Stepwise substitutions in a nanobody designed against a Lysobacter HTH HARE-type domain protein

The target was the HTH HARE-type domain-containing protein of Lysobacter arseniciresistens.

Target sequence: MGQPPTIQQRVVDIATALVKKRPDGARFIDIELAVLKVMPDINRNTLRGALNRFGNNLPQGIIRPARGLYVTPDAWAKRDKTKPVPWRVDRQREK

Starting nanobody (VHH) binder, numbered sequentially: DVQLQASGGGSVQAGGSLRLSCVASQNIVEDYHMGWYRQVPGSQRERVALIFGSVTDYAGSVEGRFTISRDNAKNSIYLQMNNLKPEDSAVYYCRADDDDDYWGQGTQVTVSS

All structures and binding effects were computed, not measured.

Step 1. The binder received p.Ile51Val/p.Val55Leu in CDR2. Ile51 had grazed target Val38, while Val55 had packed against target Arg10, Ile14, Val38 and Met39. Predicted binding strength seemed far lower than for the running best, the starting design. No reliable pose emerged; leucine may have crowded that patch, although neither substitution was tested alone.

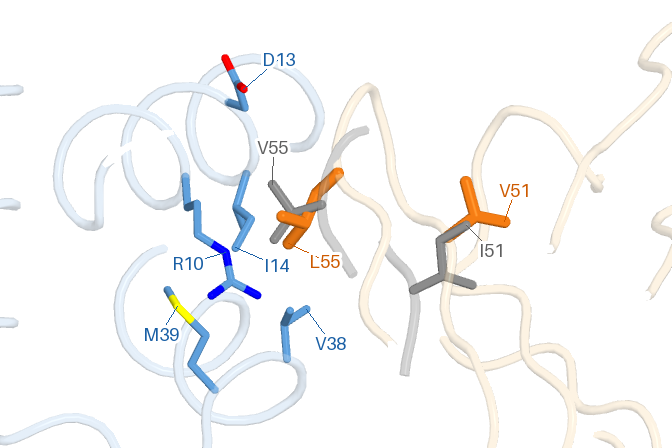
p.Ile51Val/p.Val55Leu near target Arg10, Ile14 and Val38, with old side chains gray, new ones orange and target residues blue. Dashes in these pictures mark polar contacts in a single prediction; the text goes by what most predictions agree on, which may be fewer bonds.

Step 2. In p.Leu50Phe/p.Ser54His, CDR2 Leu50 had rested on target Val38 and Pro40, and Ser54 had brushed target Asp13. Computed against the running best, the outcome was strongly negative for binding. Both replacements added rings, but without a credible complex neither could be blamed.

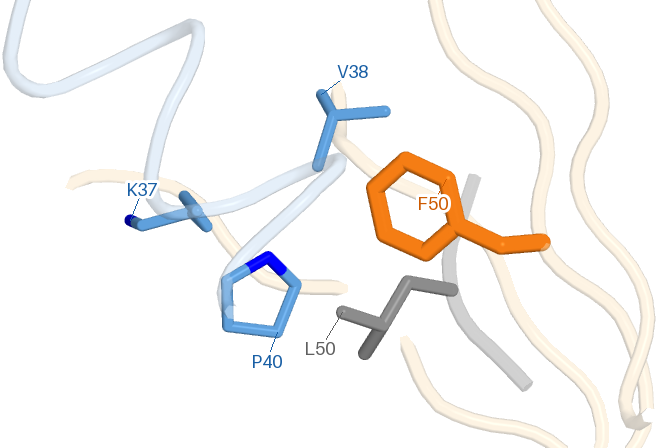
p.Leu50Phe beside target Lys37, Val38 and Pro40.

Step 3. p.Phe52Leu/p.Ser54Asn altered Ser54 and CDR2 Phe52, which had covered target Ile14, Ala17, Leu18 and Val38. Predicted binding dropped sharply. The binder's placement became uncertain, possibly because leucine covered less of this nonpolar helical surface.

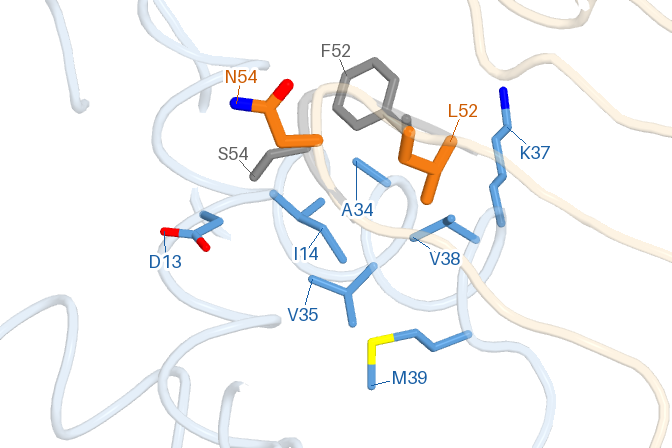
p.Phe52Leu/p.Ser54Asn laid onto the earlier pose, near target Asp13, Ile14 and Val38.

Step 4. p.Ser54Thr/p.Val55Tyr replaced the serine near target Asp13 and the valine against target Ile14 and its neighbors. Modelled binding strength seemed far below that of the running best. No dependable pose was found, and either enlarged side chain may have lacked room.

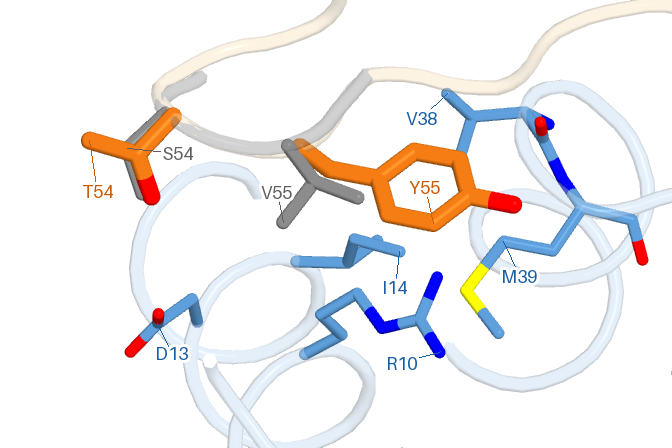
p.Ser54Thr/p.Val55Tyr laid onto the earlier pose, near target Arg10, Asp13 and Ile14.

Step 5. p.Leu50Tyr/p.Asp57Trp changed Leu50, on target Val38 and Pro40, and CDR2 Asp57, on target Met39. The computed outcome was positive for binding, and the variant became the running best. Tyr50 packed against target Lys37 and Val38, and Trp57 against Val38 and Pro40. Binder framework residue Arg47 exchanged its salt bridge to target Asp41 for hydrogen bonds to the Lys37 and Val38 backbone, while binder His33 lost its hydrogen bond to target Ala34 and its packing on Val38. Aromatic rings plausibly suited this largely nonpolar stretch, though the gain belonged to the pair.

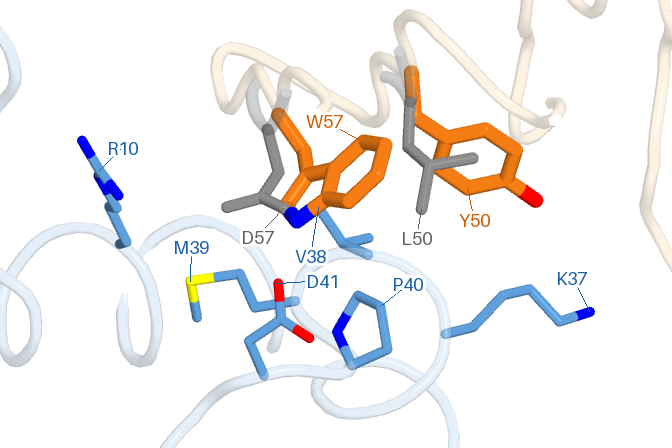
p.Leu50Tyr/p.Asp57Trp beside target Lys37, Val38, Met39 and Pro40.

Step 6. In p.Asp31Glu/p.Gly53Arg, CDR1 Asp31 had made a backbone hydrogen bond to target Lys21, and CDR2 Gly53 had lain just within reach of target Ala17. Expected binding fell steeply. No convincing complex formed; arginine may have been too bulky for a position that previously had no side chain.

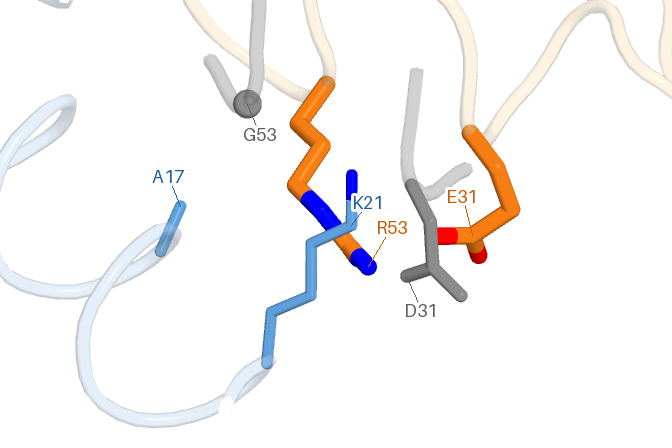
p.Asp31Glu/p.Gly53Arg near target Ala17 and Lys21.

Step 7. p.His33Trp/p.Val55Trp replaced CDR1 His33, which had leaned on target Lys37, and Val55, on target Arg10, Ile14 and Val38. Predicted binding strength seemed far lower than for the running best. The pose was unresolved, perhaps because either indole overfilled its site.

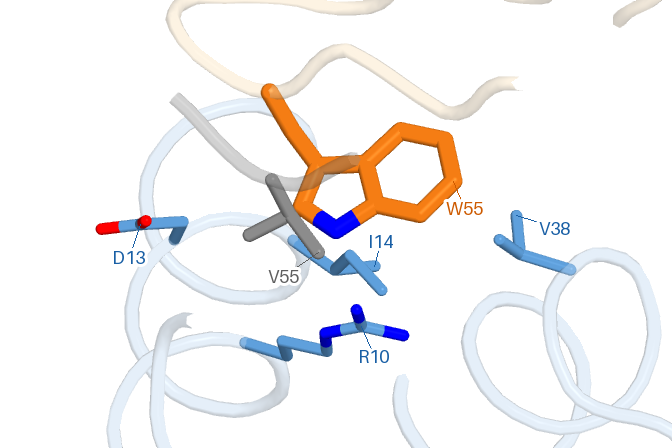
p.Val55Trp near target Arg10, Asp13, Ile14 and Val38.

Step 8. p.Val55Ile/p.Thr56Leu changed the same valine and CDR2 Thr56, which had no stable target contact. The computed outcome was strongly negative for binding. No trustworthy pose remained. Even one extra carbon at position 55 may have been excessive, or leucine may have disturbed the loop.

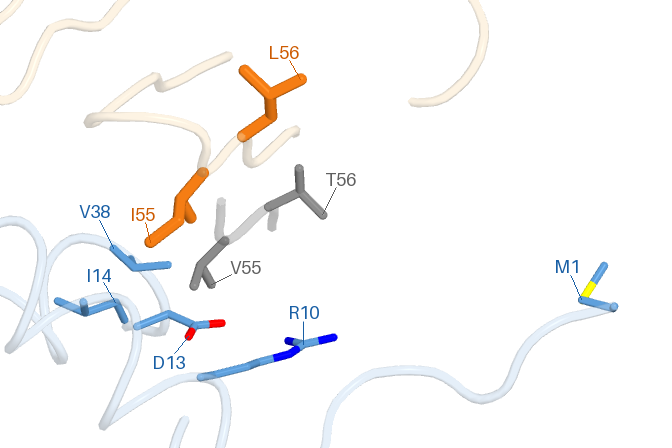
p.Val55Ile/p.Thr56Leu near target Arg10, Asp13 and Ile14.

Step 9. p.Phe52Leu/p.Val55Ala shrank two side chains that had shared target Ile14 and Val38, with Phe52 also reaching Ala17, Leu18 and Lys21. Modelled binding dropped sharply. The binder could not be placed reliably, consistent with too little nonpolar surface remaining to fill the site.

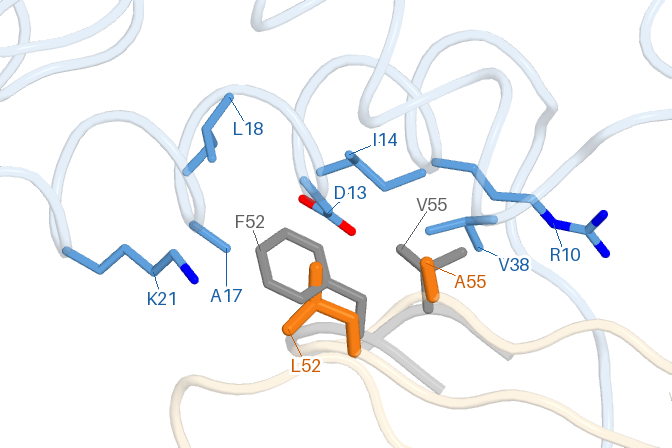
p.Phe52Leu/p.Val55Ala laid onto the earlier pose, near target Ile14, Leu18 and Val38.

Step 10. In p.His33Phe/p.Tyr50Leu, His33 had touched target Lys37, and Tyr50 both Lys37 and Val38. Predicted binding strength seemed higher, and this variant became the running best. Phe33 packed on target Ala34, Lys37 and Val38, while the restored Leu50 touched only Val38. Binder Asp31 lost its backbone hydrogen bond to target Lys21, and binder Asp97 its packing on Lys37. Phenylalanine probably matched these nonpolar surfaces, including the lysine's carbon chain, better than histidine, but the reversion may also have contributed.

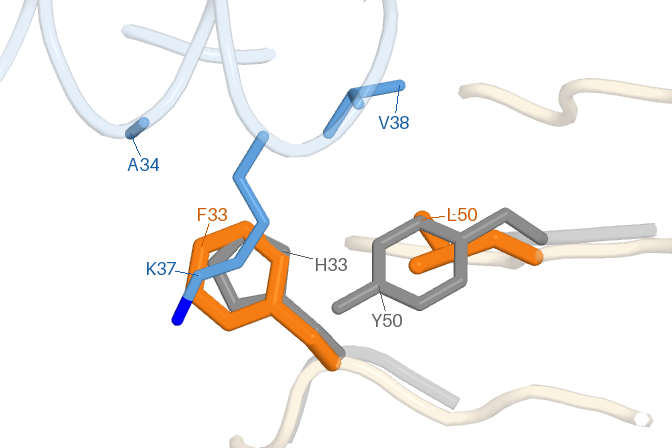
p.His33Phe/p.Tyr50Leu beside target Ala34, Lys37 and Val38.

Step 11. p.Trp57Gln/p.Asp100Gly replaced Trp57, on target Val38 and Pro40, and CDR3 Asp100, which had no persistent target contact. The computed outcome was negative for binding. Gln57 hydrogen-bonded to target Arg10, Gly100 stayed unengaged, and binder Phe52 lost its packing on target Lys21 and Val38. The new polar contact apparently did not repay the lost packing, though glycine might also have loosened CDR3.

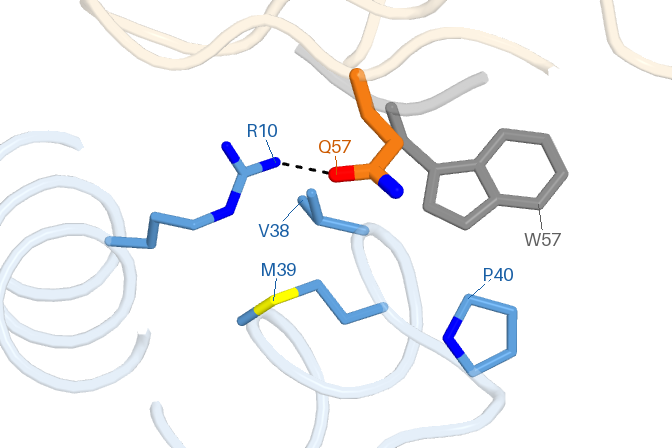
p.Trp57Gln near target Arg10, Val38 and Pro40.

Step 12. In p.Asp31Gly/p.Leu50Ile, Asp31 had packed on target Lys21, and Leu50 on target Val38. Expected binding dropped. Gly31 made a backbone hydrogen bond to Lys21 and Ile50 still met Val38, so the contacts did not readily explain the decline. Removing a negative charge near the lysine was one possible cause.

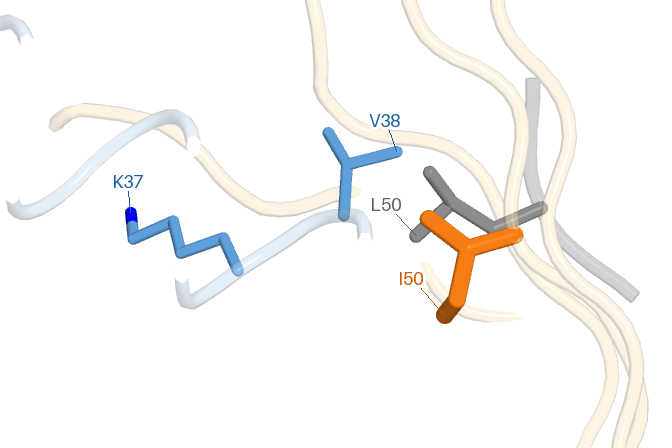
p.Leu50Ile beside target Lys37 and Val38.

Step 13. p.Phe33Leu/p.Asp97Ile changed Phe33, on target Ala34, Lys37 and Val38, and CDR3 Asp97, which had formed a salt bridge with Lys37. Predicted binding strength seemed far below that of the running best. No credible pose survived, possibly because the lysine lost both its aromatic neighbor and its charge partner.

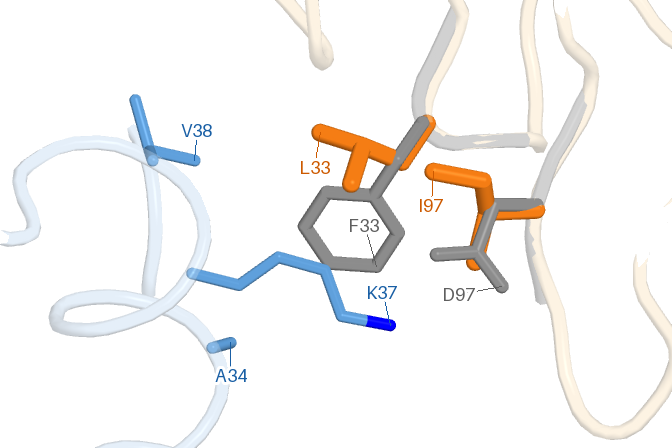
p.Phe33Leu/p.Asp97Ile laid onto the earlier pose, near target Ala34, Lys37 and Val38.

Step 14. p.Phe33Asp/p.Phe52Met replaced the rings that had covered target Ala34, Lys37 and Val38 (Phe33) and Ile14, Ala17, Leu18, Lys21 and Val38 (Phe52). The computed outcome was strongly negative for binding. The complex was poorly defined; a carboxylate and a flexible methionine were probably poor stand-ins for flat, nonpolar rings.

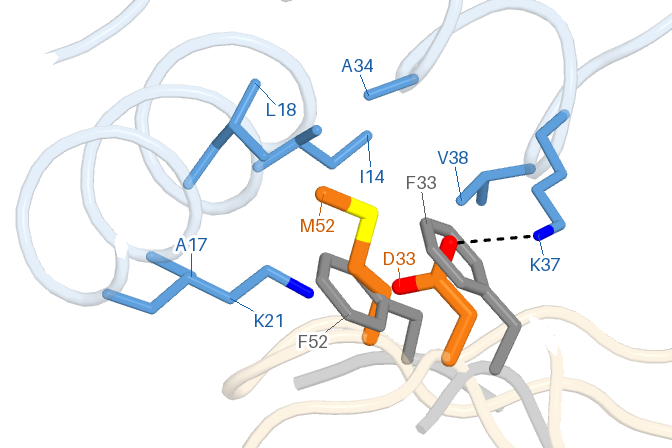
p.Phe33Asp/p.Phe52Met near target Ile14, Leu18, Lys37 and Val38.

Step 15. p.Phe33Lys/p.Asp98Glu changed Phe33, against target Lys37 and its neighbors, and CDR3 Asp98, the salt-bridge partner of target Lys21. Modelled binding fell steeply. No reliable placement was obtained. Lys33 may have repelled target Lys37, and the longer glutamate may have misaligned the salt bridge.

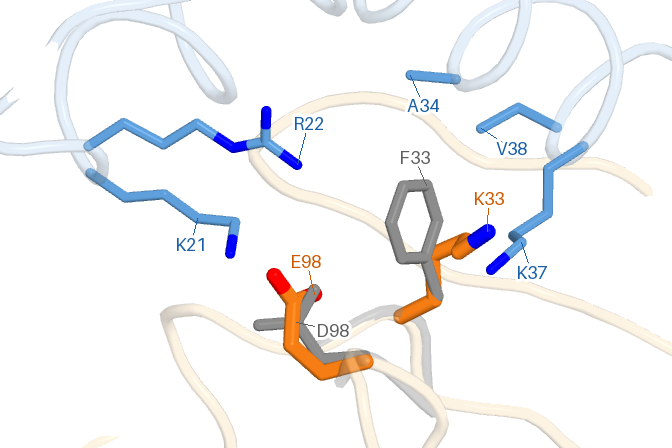
p.Phe33Lys/p.Asp98Glu laid onto the earlier pose, near target Lys21, Lys37 and Val38.

Step 16. In p.Thr56Trp/p.Asp97Ile, Thr56 had by then formed a backbone hydrogen bond to target Arg10, and Asp97 had paired with target Lys37. Predicted binding strength seemed far lower than for the running best. The pose was again uncertain. Isoleucine could not form the salt bridge, a plausible cause shared with step 13, though tryptophan was not excluded.

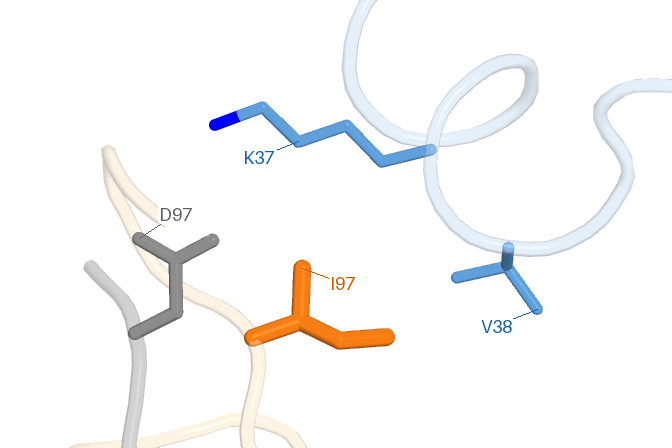
p.Asp97Ile beside target Lys37 and Val38.

Step 17. p.Glu30Arg/p.Leu50His replaced CDR1 Glu30, which had no lasting target contact, and Leu50, on target Val38. The computed outcome was positive for binding, and the variant became the running best. His50 hydrogen-bonded to the backbone of target Lys37 and Val38 and packed on Pro40, while Arg30 stayed unengaged. Binder Asp31 regained its backbone hydrogen bond to target Lys21, and Phe33 lost contact with target Ala34. Histidine probably satisfied exposed backbone groups at the helix end, which leucine could not do, although its effect was not separated from that of Arg30.

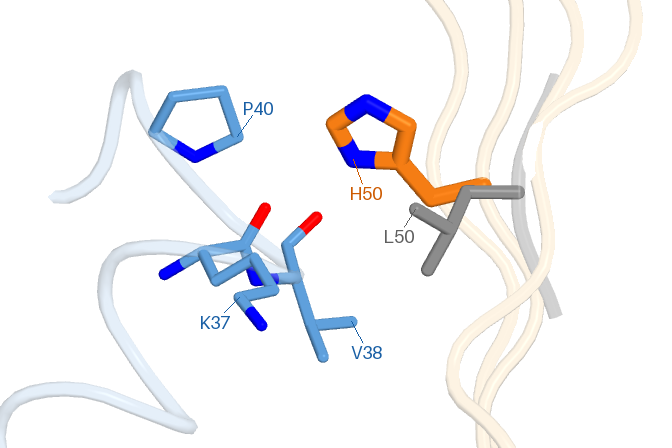
p.Leu50His beside target Lys37, Val38 and Pro40.

The best design overall came from step 17 and carried p.Glu30Arg/p.His33Phe/p.Leu50His/p.Asp57Trp. It had a confidently modelled interface and far better predicted binding than the starting design.

Final sequence: DVQLQASGGGSVQAGGSLRLSCVASQNIVRDYFMGWYRQVPGSQRERVAHIFGSVTWYAGSVEGRFTISRDNAKNSIYLQMNNLKPEDSAVYYCRADDDDDYWGQGTQVTVSS

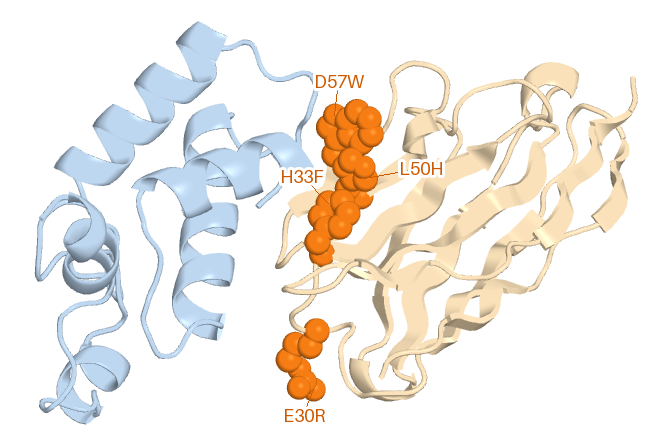
The whole final complex, with the target pale blue, the binder pale orange and side chains differing from the start as orange spheres.

The predictions favored nonpolar packing around target Ile14 and Val38, bordered by polar contacts. In the binder, this meant a broad ring at Phe52 and a compact side chain at Val55 against the helical face, Phe33 against target Lys37 and Val38, and Trp57 across target Val38 to Asp41, with a hydrogen bond to the latter. Position 50 accepted several side chains, with hydrogen-bonding histidine in the best design. Acidic Asp97 and Asp98 paired with target Lys37 and Lys21, while small, polar Ser54 hydrogen-bonded to target Asp13. The backbones of binder Asp31 and Thr56 engaged target Lys21 and Arg10.

The predictions disfavored variants that resized Val55, enlarged Gly53 or Ser54, removed the ring at 33, 52 or 57, placed bulky nonpolar residues at 56, or replaced Asp31, Asp97 or Asp98. Because substitutions were always paired, each single-position preference remained an inference.